# Mutating a nanobody against a ParE-like toxin

The target is a ParE-like toxin domain-containing protein from a type II toxin-antitoxin system of Bacillales: MSKDLLPYQLSKRAGKRLKKIRNSDQPLYQKMNEVITSIRIDPDIGEAKKGDLKGYSCVDVHHRGTNYEICYTVEENEEGELVLVVLLGPRENFYPELKRYLGL

The starting binder is a nanobody of 123 residues: EVQLVESGGGLVQPGRSLTLSCAASGFTISNRLMGWYRQAPGKQRELVAAIRVRRTKYADSVKGRFTISRDNAKNSIYLQMNSLRPEDTALYYCAKLPSSNSRVFENIKADYWGQGTQVTVSS

Computed backbone of the complex, before any changes:
Amino acid sequence: MSKDLLPYQLSKRAGKRLKKIRNSDQPLYQKMNEVITSIRIDPDIGEAKKGDLKGYSCVDVHHRGTNYEICYTVEENEEGELVLVVLLGPRENFYPELKRYLGL
Amino acid sequence: EVQLVESGGGLVQPGRSLTLSCAASGFTISNRLMGWYRQAPGKQRELVAAIRVRRTKYADSVKGRFTISRDNAKNSIYLQMNSLRPEDTALYYCAKLPSSNSRVFENIKADYWGQGTQVTVSS
């Protein structure tokens, strides 16, 4: 089961936020990890972005009246494909923050 | 040096089965997007089946008849083709597809191609 998942990494900011979520909202933490696992199974489930964000995909996560986004990309190295989770958080101001984080 | 070597093609009667094999060298197929394409004379090359980790995808024309599989230990992929029809006649290529977050059936480019193995379905 676990050997059938792409490897993944969290960006520094995504990792910090996920740790904060773990401490403040355990159900959201669990839901975020389930979505990341789904991405690792099939990276095509996300909505591919256009324009400045071409090459990135996002999945919406709805939780207790708030919409969250998980943004990722698929990179390839000598050992194969790897999912990089670039940013996650509330949808409000998500995309301007994502662009600033990517230097766009 | 990257190589993809297909085998298993041939002349078969309609309704019969064939298994195509593709051995990869120069890279490992684990955690990579791999696929089978085919090209009939006078037509564009089309993706028939693709495999990534444990997800498989198929062209509508072959669903239920063809099965793609992977053996990481042999660094190989396979295409089991059942209930073959004359319309399946084509040169079949093994391919390593580029990494993508997008739908695999919209991508007709590959990073590496094999030489192809001919499948001819005729009485």

The site is rich in acidic residues. The binder's CDR1 lies against target L6 and the E76 to E81 stretch, CDR2 chiefly meets target D4 to L6 and I41 to D44, and CDR3 reaches target G55, S57, V74, E76 and E81.

All structures here are predictions, and every outcome is inferred from them rather than measured. Each variant is compared with the template, the best design up to that point. Mutations are always in the binder, which is numbered sequentially rather than by an antibody scheme.

## 1. What does a smaller side chain do at position 33?

L33V scores about level with the template. Leucine and valine both only graze target E81, and elsewhere binder N101 loses its hydrogen bond to target S57. The starting design remains the template.

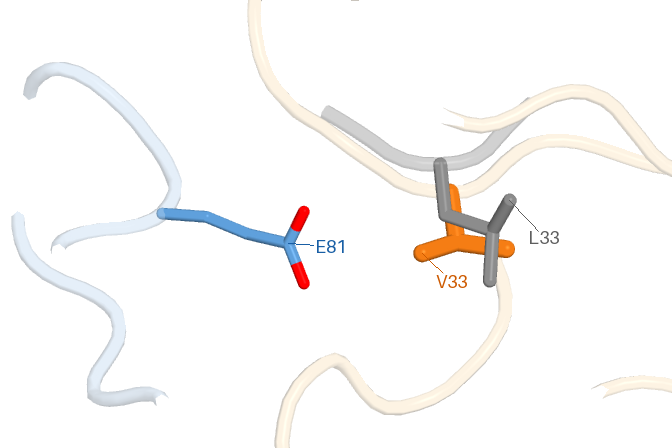
L33V beside target E81, with the old side chain in gray, the new one in orange and the target in blue. Here and below, any dashes link polar atoms that lie close in one sampled model; the text counts only contacts that most of the models share.

## 2. Can valine replace the asparagine at 101?

N101V is a predicted loss and is set aside. The asparagine hydrogen-bonds to target S57 and the G55 backbone while resting against S57 and V74. A valine side chain cannot make those bonds, which may matter in this template, and the variant has no reliable placement on the target.

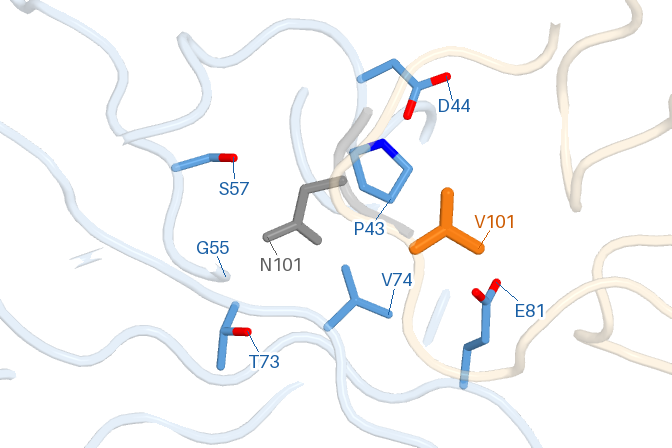
N101V laid onto the earlier design's pose, near target G55, S57 and V74.

## 3. How does histidine compare with arginine at 32?

With R32H, predicted binding is weaker, so arginine stays. It forms a salt bridge with target E76, hydrogen-bonds to the backbone of N77 and E78, and lies against G80. The variant's binding mode is uncertain, but histidine, shorter and mostly neutral, probably lacks the reach and charge this acidic stretch favors.

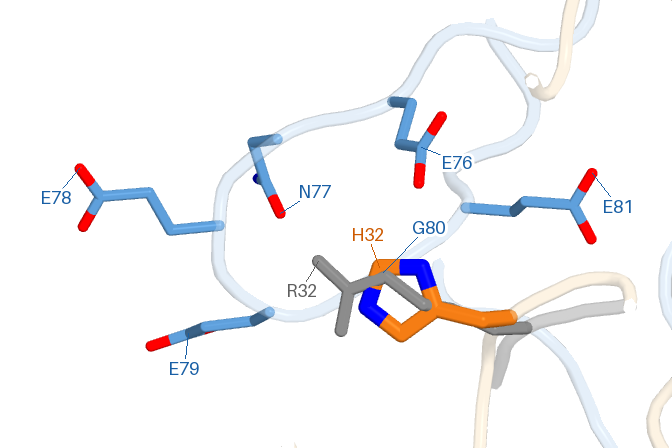
R32H with target residues E76 through E81.

## 4. What about histidine at 53?

V53H scores below the template and is dropped. This CDR2 valine nestles against target D4, L5 and L6. A larger, more polar ring may fit poorly there, though no dependable complex emerges to show it.

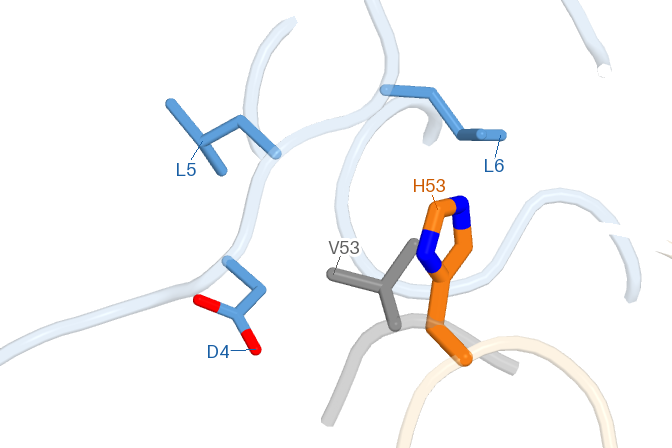
V53H next to target D4, L5 and L6.

## 5. What happens with a mutation in each CDR?

N31H/R54N/S100G is a predicted gain and becomes the template. Binder H31 keeps the asparagine's packing against target L6 and its backbone-to-backbone bond with E81, while adding contact with P7 and hydrogen bonds to D4 and the L5 backbone.

Where binder R54 leans on target D4 and I41, the new asparagine hydrogen-bonds to the D4 backbone. Binder S100 only skims target D44 and E81, whereas glycine bonds to E81 through its backbone, perhaps helped by its flexibility. The added hydrogen bonds plausibly explain the gain, but no single mutation can be credited.

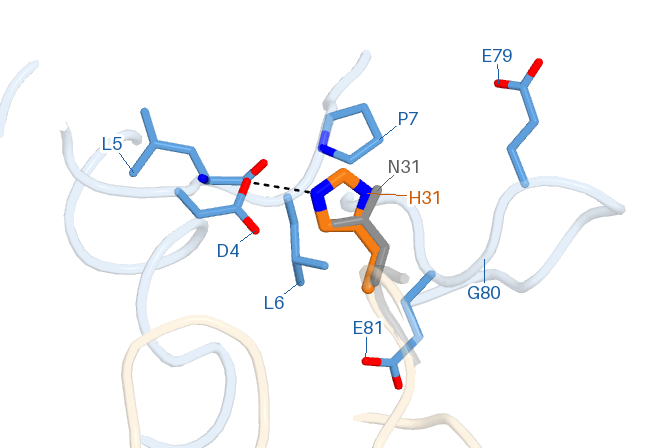
N31H among target D4, L5, L6, P7 and E81.

## 6. Does position 55 need its charge?

R55Y leaves predicted binding essentially unchanged. Arginine's salt bridge with target D42 gives way to a hydrogen bond, and the tyrosine lies against I41 and D42. Binder K57 picks up a salt bridge with target D42, possibly compensating. Meanwhile, binder H31 loses its bond to target L5, and binder N101 its contact with target V74. The template keeps R55.

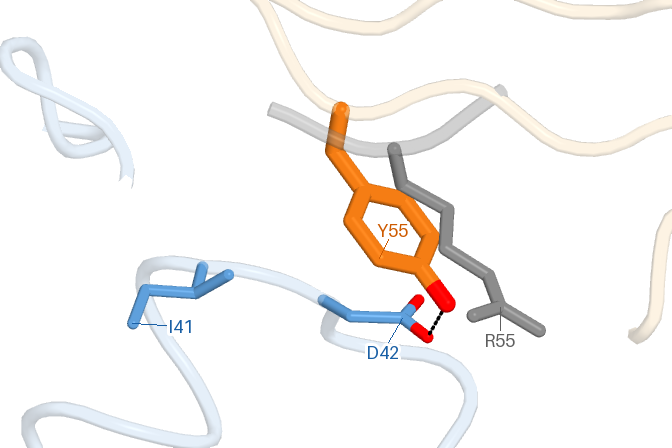
R55Y beside target I41 and D42.

## 7. How does a joint change to CDR1 and CDR3 fare?

H31V/R32N/N101K/R103F scores far below the template and is discarded. It removes side chains that link binder H31 to target D4 and L5, binder R32 to target E76, and binder N101 to target S57. Binder R103 only brushes target D44. No convincing complex is predicted, and the causes cannot be separated, although the R32H result makes the loss of R32 a suspect.

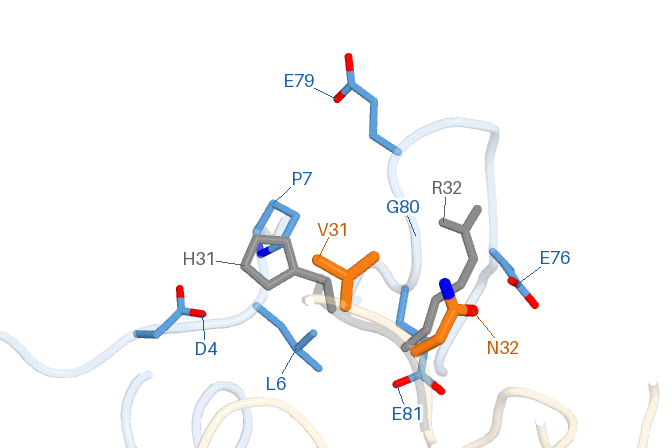
H31V and R32N laid onto the earlier design's pose, near target D4, L6, E76 and E81.

## 8. What does valine at 101 do in the present template?

This time N101V is computed to be favorable, and it is carried forward. The asparagine here bonds to target S57 and touches V74, but already lacks its original bond to G55. Valine settles into a broader patch formed by target G55, Y56, S57, Y72, T73 and V74. Binder N54 also gains a hydrogen bond to the target I41 backbone, while binder H31 loses contact with target P7.

Only N31H/R54N/S100G separates this variant from variant 2. The neighboring glycine may let CDR3 seat the valine, but that idea is not tested alone.

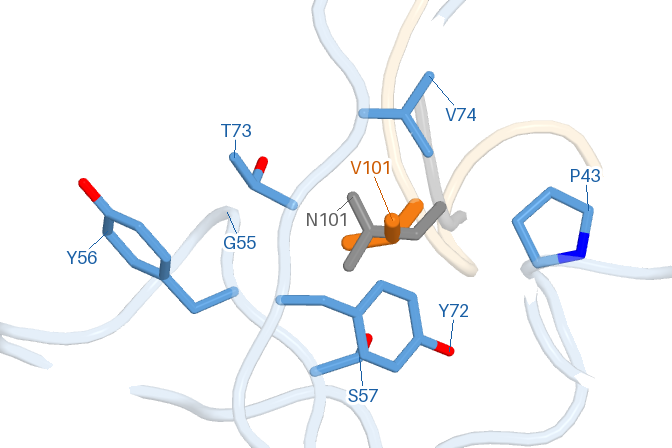
N101V against target G55 to S57 and Y72 to V74.

## 9. What follows from exchanging several basic residues?

R32Y/R52Y/K96R/R103D brings a large predicted loss and is not kept. In the template, binder R32 and K96 pair with target E76, binder R52 pairs with target D44 and E81, and binder R103 has no lasting contact. The variant cannot be placed with confidence. K96R preserves its charge, but the other mutations make the binder much less positive, which probably suits this acidic site poorly.

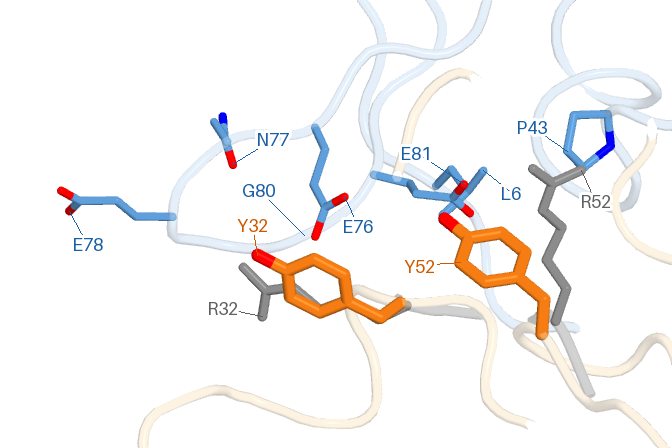
R52Y and R32Y laid onto the earlier design's pose, near target P43, E76 and E81.

## 10. What if the charge at 52 is reversed?

R52E is far inferior by the score, and the template stands. Arginine lies against target P43 and forms salt bridges with D44 and E81. Glutamate would be expected to repel those carboxylates, consistent with the lack of a well-defined complex.

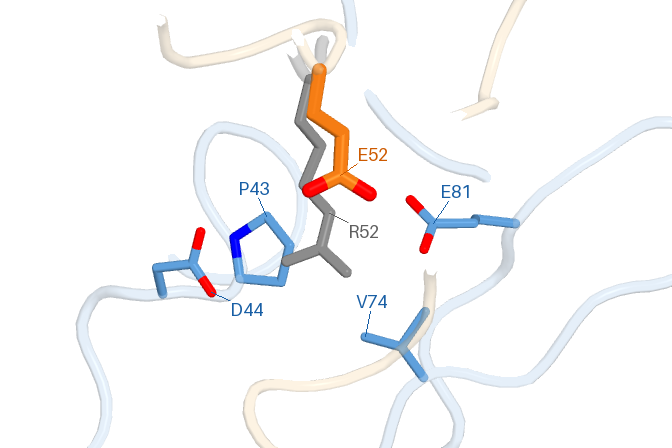
R52E with target P43, D44, V74 and E81.

## 11. How does valine at 33 fare in this background?

L33V now scores above the template and is adopted. Either side chain still makes only glancing contact with target E81, while binder H31 regains its packing against target P7. An indirect effect on CDR1 shape is possible, but the contacts at position 33 do not explain the difference from variant 1.

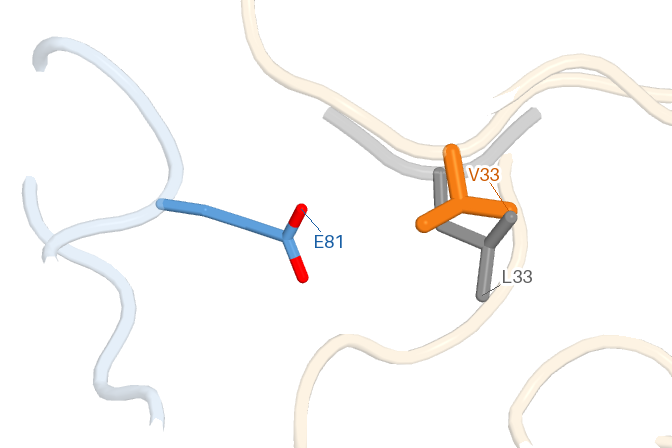
L33V near target E81.

## 12. What if reversions are combined with changes at 53 and 99?

Predicted binding is much weaker for H31N/V53F/N54R/S99G, which is rejected. The reversions remove binder H31, which bonds to target D4 and L5, and binder N54, which bonds to the target backbone at D4 and I41. Phenylalanine adds bulk where valine meets target D4 and L6, and glycine removes the serine hydroxyl near target E76 and E81. Any of these could contribute, and there is no trustworthy structure to help decide.

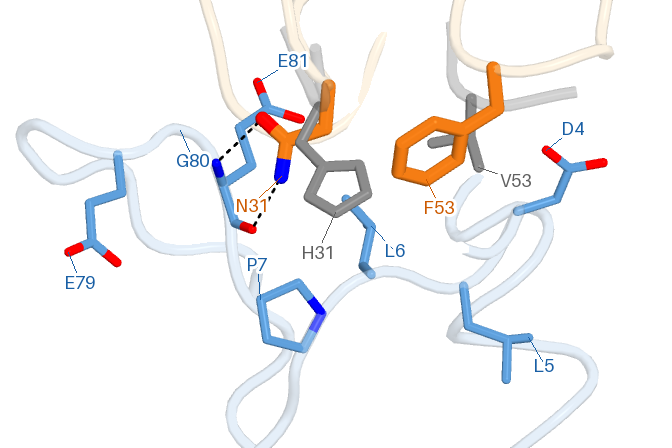
H31N and V53F near target D4 to P7 and E81.

## 13. Can a hydrophobic residue serve at 52?

R52L is computed to be strongly unfavorable, so R52 remains. Leucine might still touch target P43, but it cannot form salt bridges with D44 and E81, and the variant finds no clear placement. Together with R52E, this suggests that the position needs a positive partner for those acids, beyond simply avoiding repulsion.

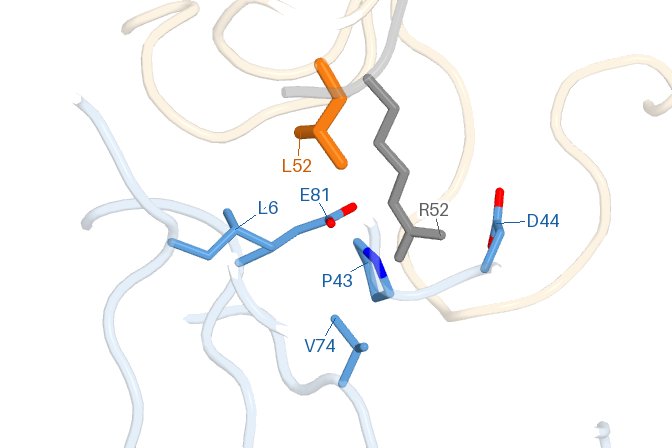
R52L with target P43, D44 and E81.

## 14. Does an extra methyl group matter at 30?

S30T makes no clear difference to the score and is not retained. Serine lightly brushes target E79, and threonine brushes E79 and G80, as might be expected at the rim of an interface.

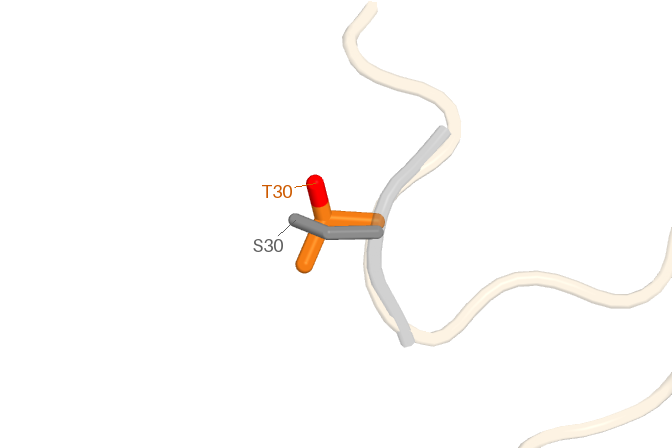
S30T, with no target residue close enough to be drawn.

## 15. What does tyrosine at 32 do on its own?

R32Y alone is a large predicted loss, and arginine is kept. Tyrosine cannot reproduce the salt bridge to target E76 and is unlikely to match arginine's bonds to the N77 and E78 backbone. As with histidine, the model settles on no reliable arrangement. This mutation could therefore account for much of the loss in variant 9.

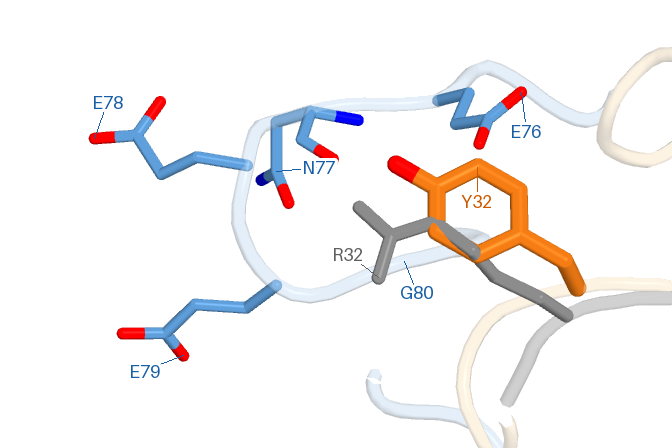
R32Y laid onto the earlier design's pose, beside target E76 to G80.

## 16. Do residues without stable target contacts make a difference?

I29V/R103K/F105G/I108A is superior by the score and becomes the template. None of the original residues touches the target consistently, and among their replacements only K103 does, lying against target D44. Binder R55 also gains contact with that aspartate, and the backbone of binder V104 hydrogen-bonds to it. In exchange, binder V101 loses contact with target Y72 and V74.

Smaller side chains may let CDR3 shift toward target D44, but their individual contributions are unknown.

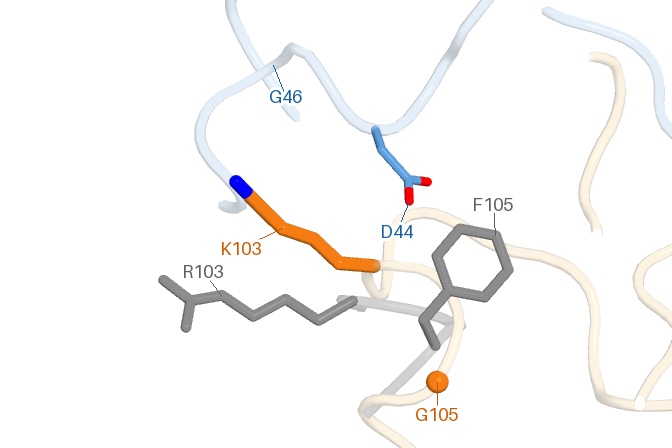
R103K and F105G with target D44 and G46.

## 17. What does removing the hydroxyl at 102 do?

S102A scores far below the template, so serine stays. It has only fleeting contact with target D44, yet the alanine variant yields no credible complex. The contacts do not explain this, although the hydroxyl might help shape CDR3.

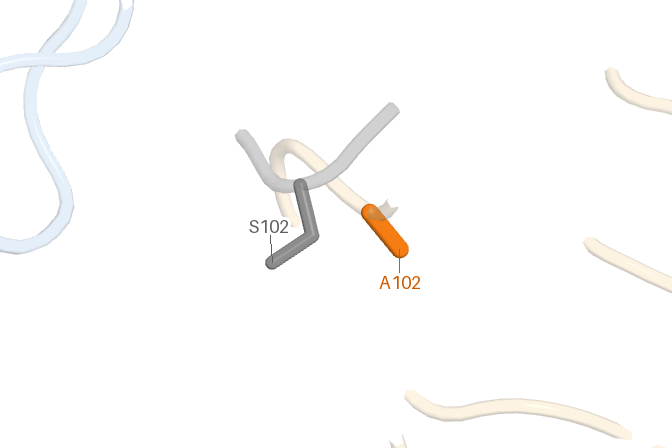
S102A, with no target residue near enough to be shown.

## Which design comes out on top?

Variant 16, carrying I29V/N31H/L33V/R54N/S100G/N101V/R103K/F105G/I108A, scores far above the starting design, and its interface is predicted with moderate confidence.

Its sequence is: EVQLVESGGGLVQPGRSLTLSCAASGFTVSHRVMGWYRQAPGKQRELVAAIRVNRTKYADSVKGRFTISRDNAKNSIYLQMNSLRPEDTALYYCAKLPSGVSKVGENAKADYWGQGTQVTVSS

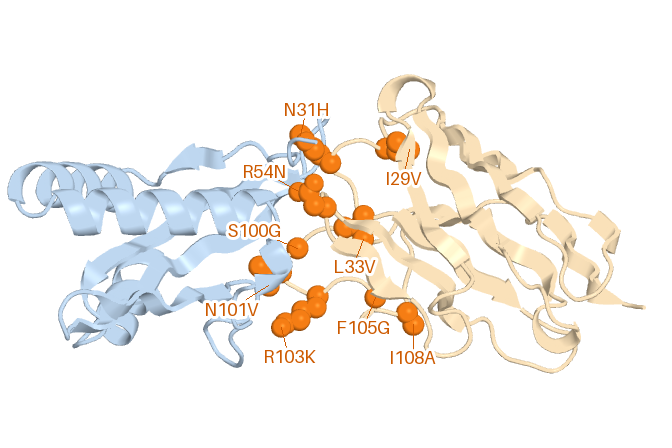
The whole final complex, with the target in pale blue, the binder in pale orange and side chains that differ from the start as orange spheres.

## What does this target want from a binder?

Above all, the predictions favor arginines facing the target's acids: binder R32 at target E76 and the adjoining backbone, and binder R52 at target D44 and E81. Every replacement tried at either position is unfavorable. Binder K96 and S99 also engage target E76, though neither is tested alone, while position 55 accepts either arginine or tyrosine against target D42.

Near the target's N-terminus, the predictions favor a compact valine at binder position 53 and hydrogen-bonding side chains at 31 and 54, with histidine and asparagine supported only as a set with G100. In CDR3, they favor valine at 101 against target G55 to S57 once that set is present, serine at 102, and, again as part of a group, K103 and the V104 backbone against target D44.

The changes to avoid are acidic or hydrophobic replacements for binder R52, rings at 32 or 53, and alanine at 102. Background matters too: both N101V and L33V become predicted gains only after other positions have changed.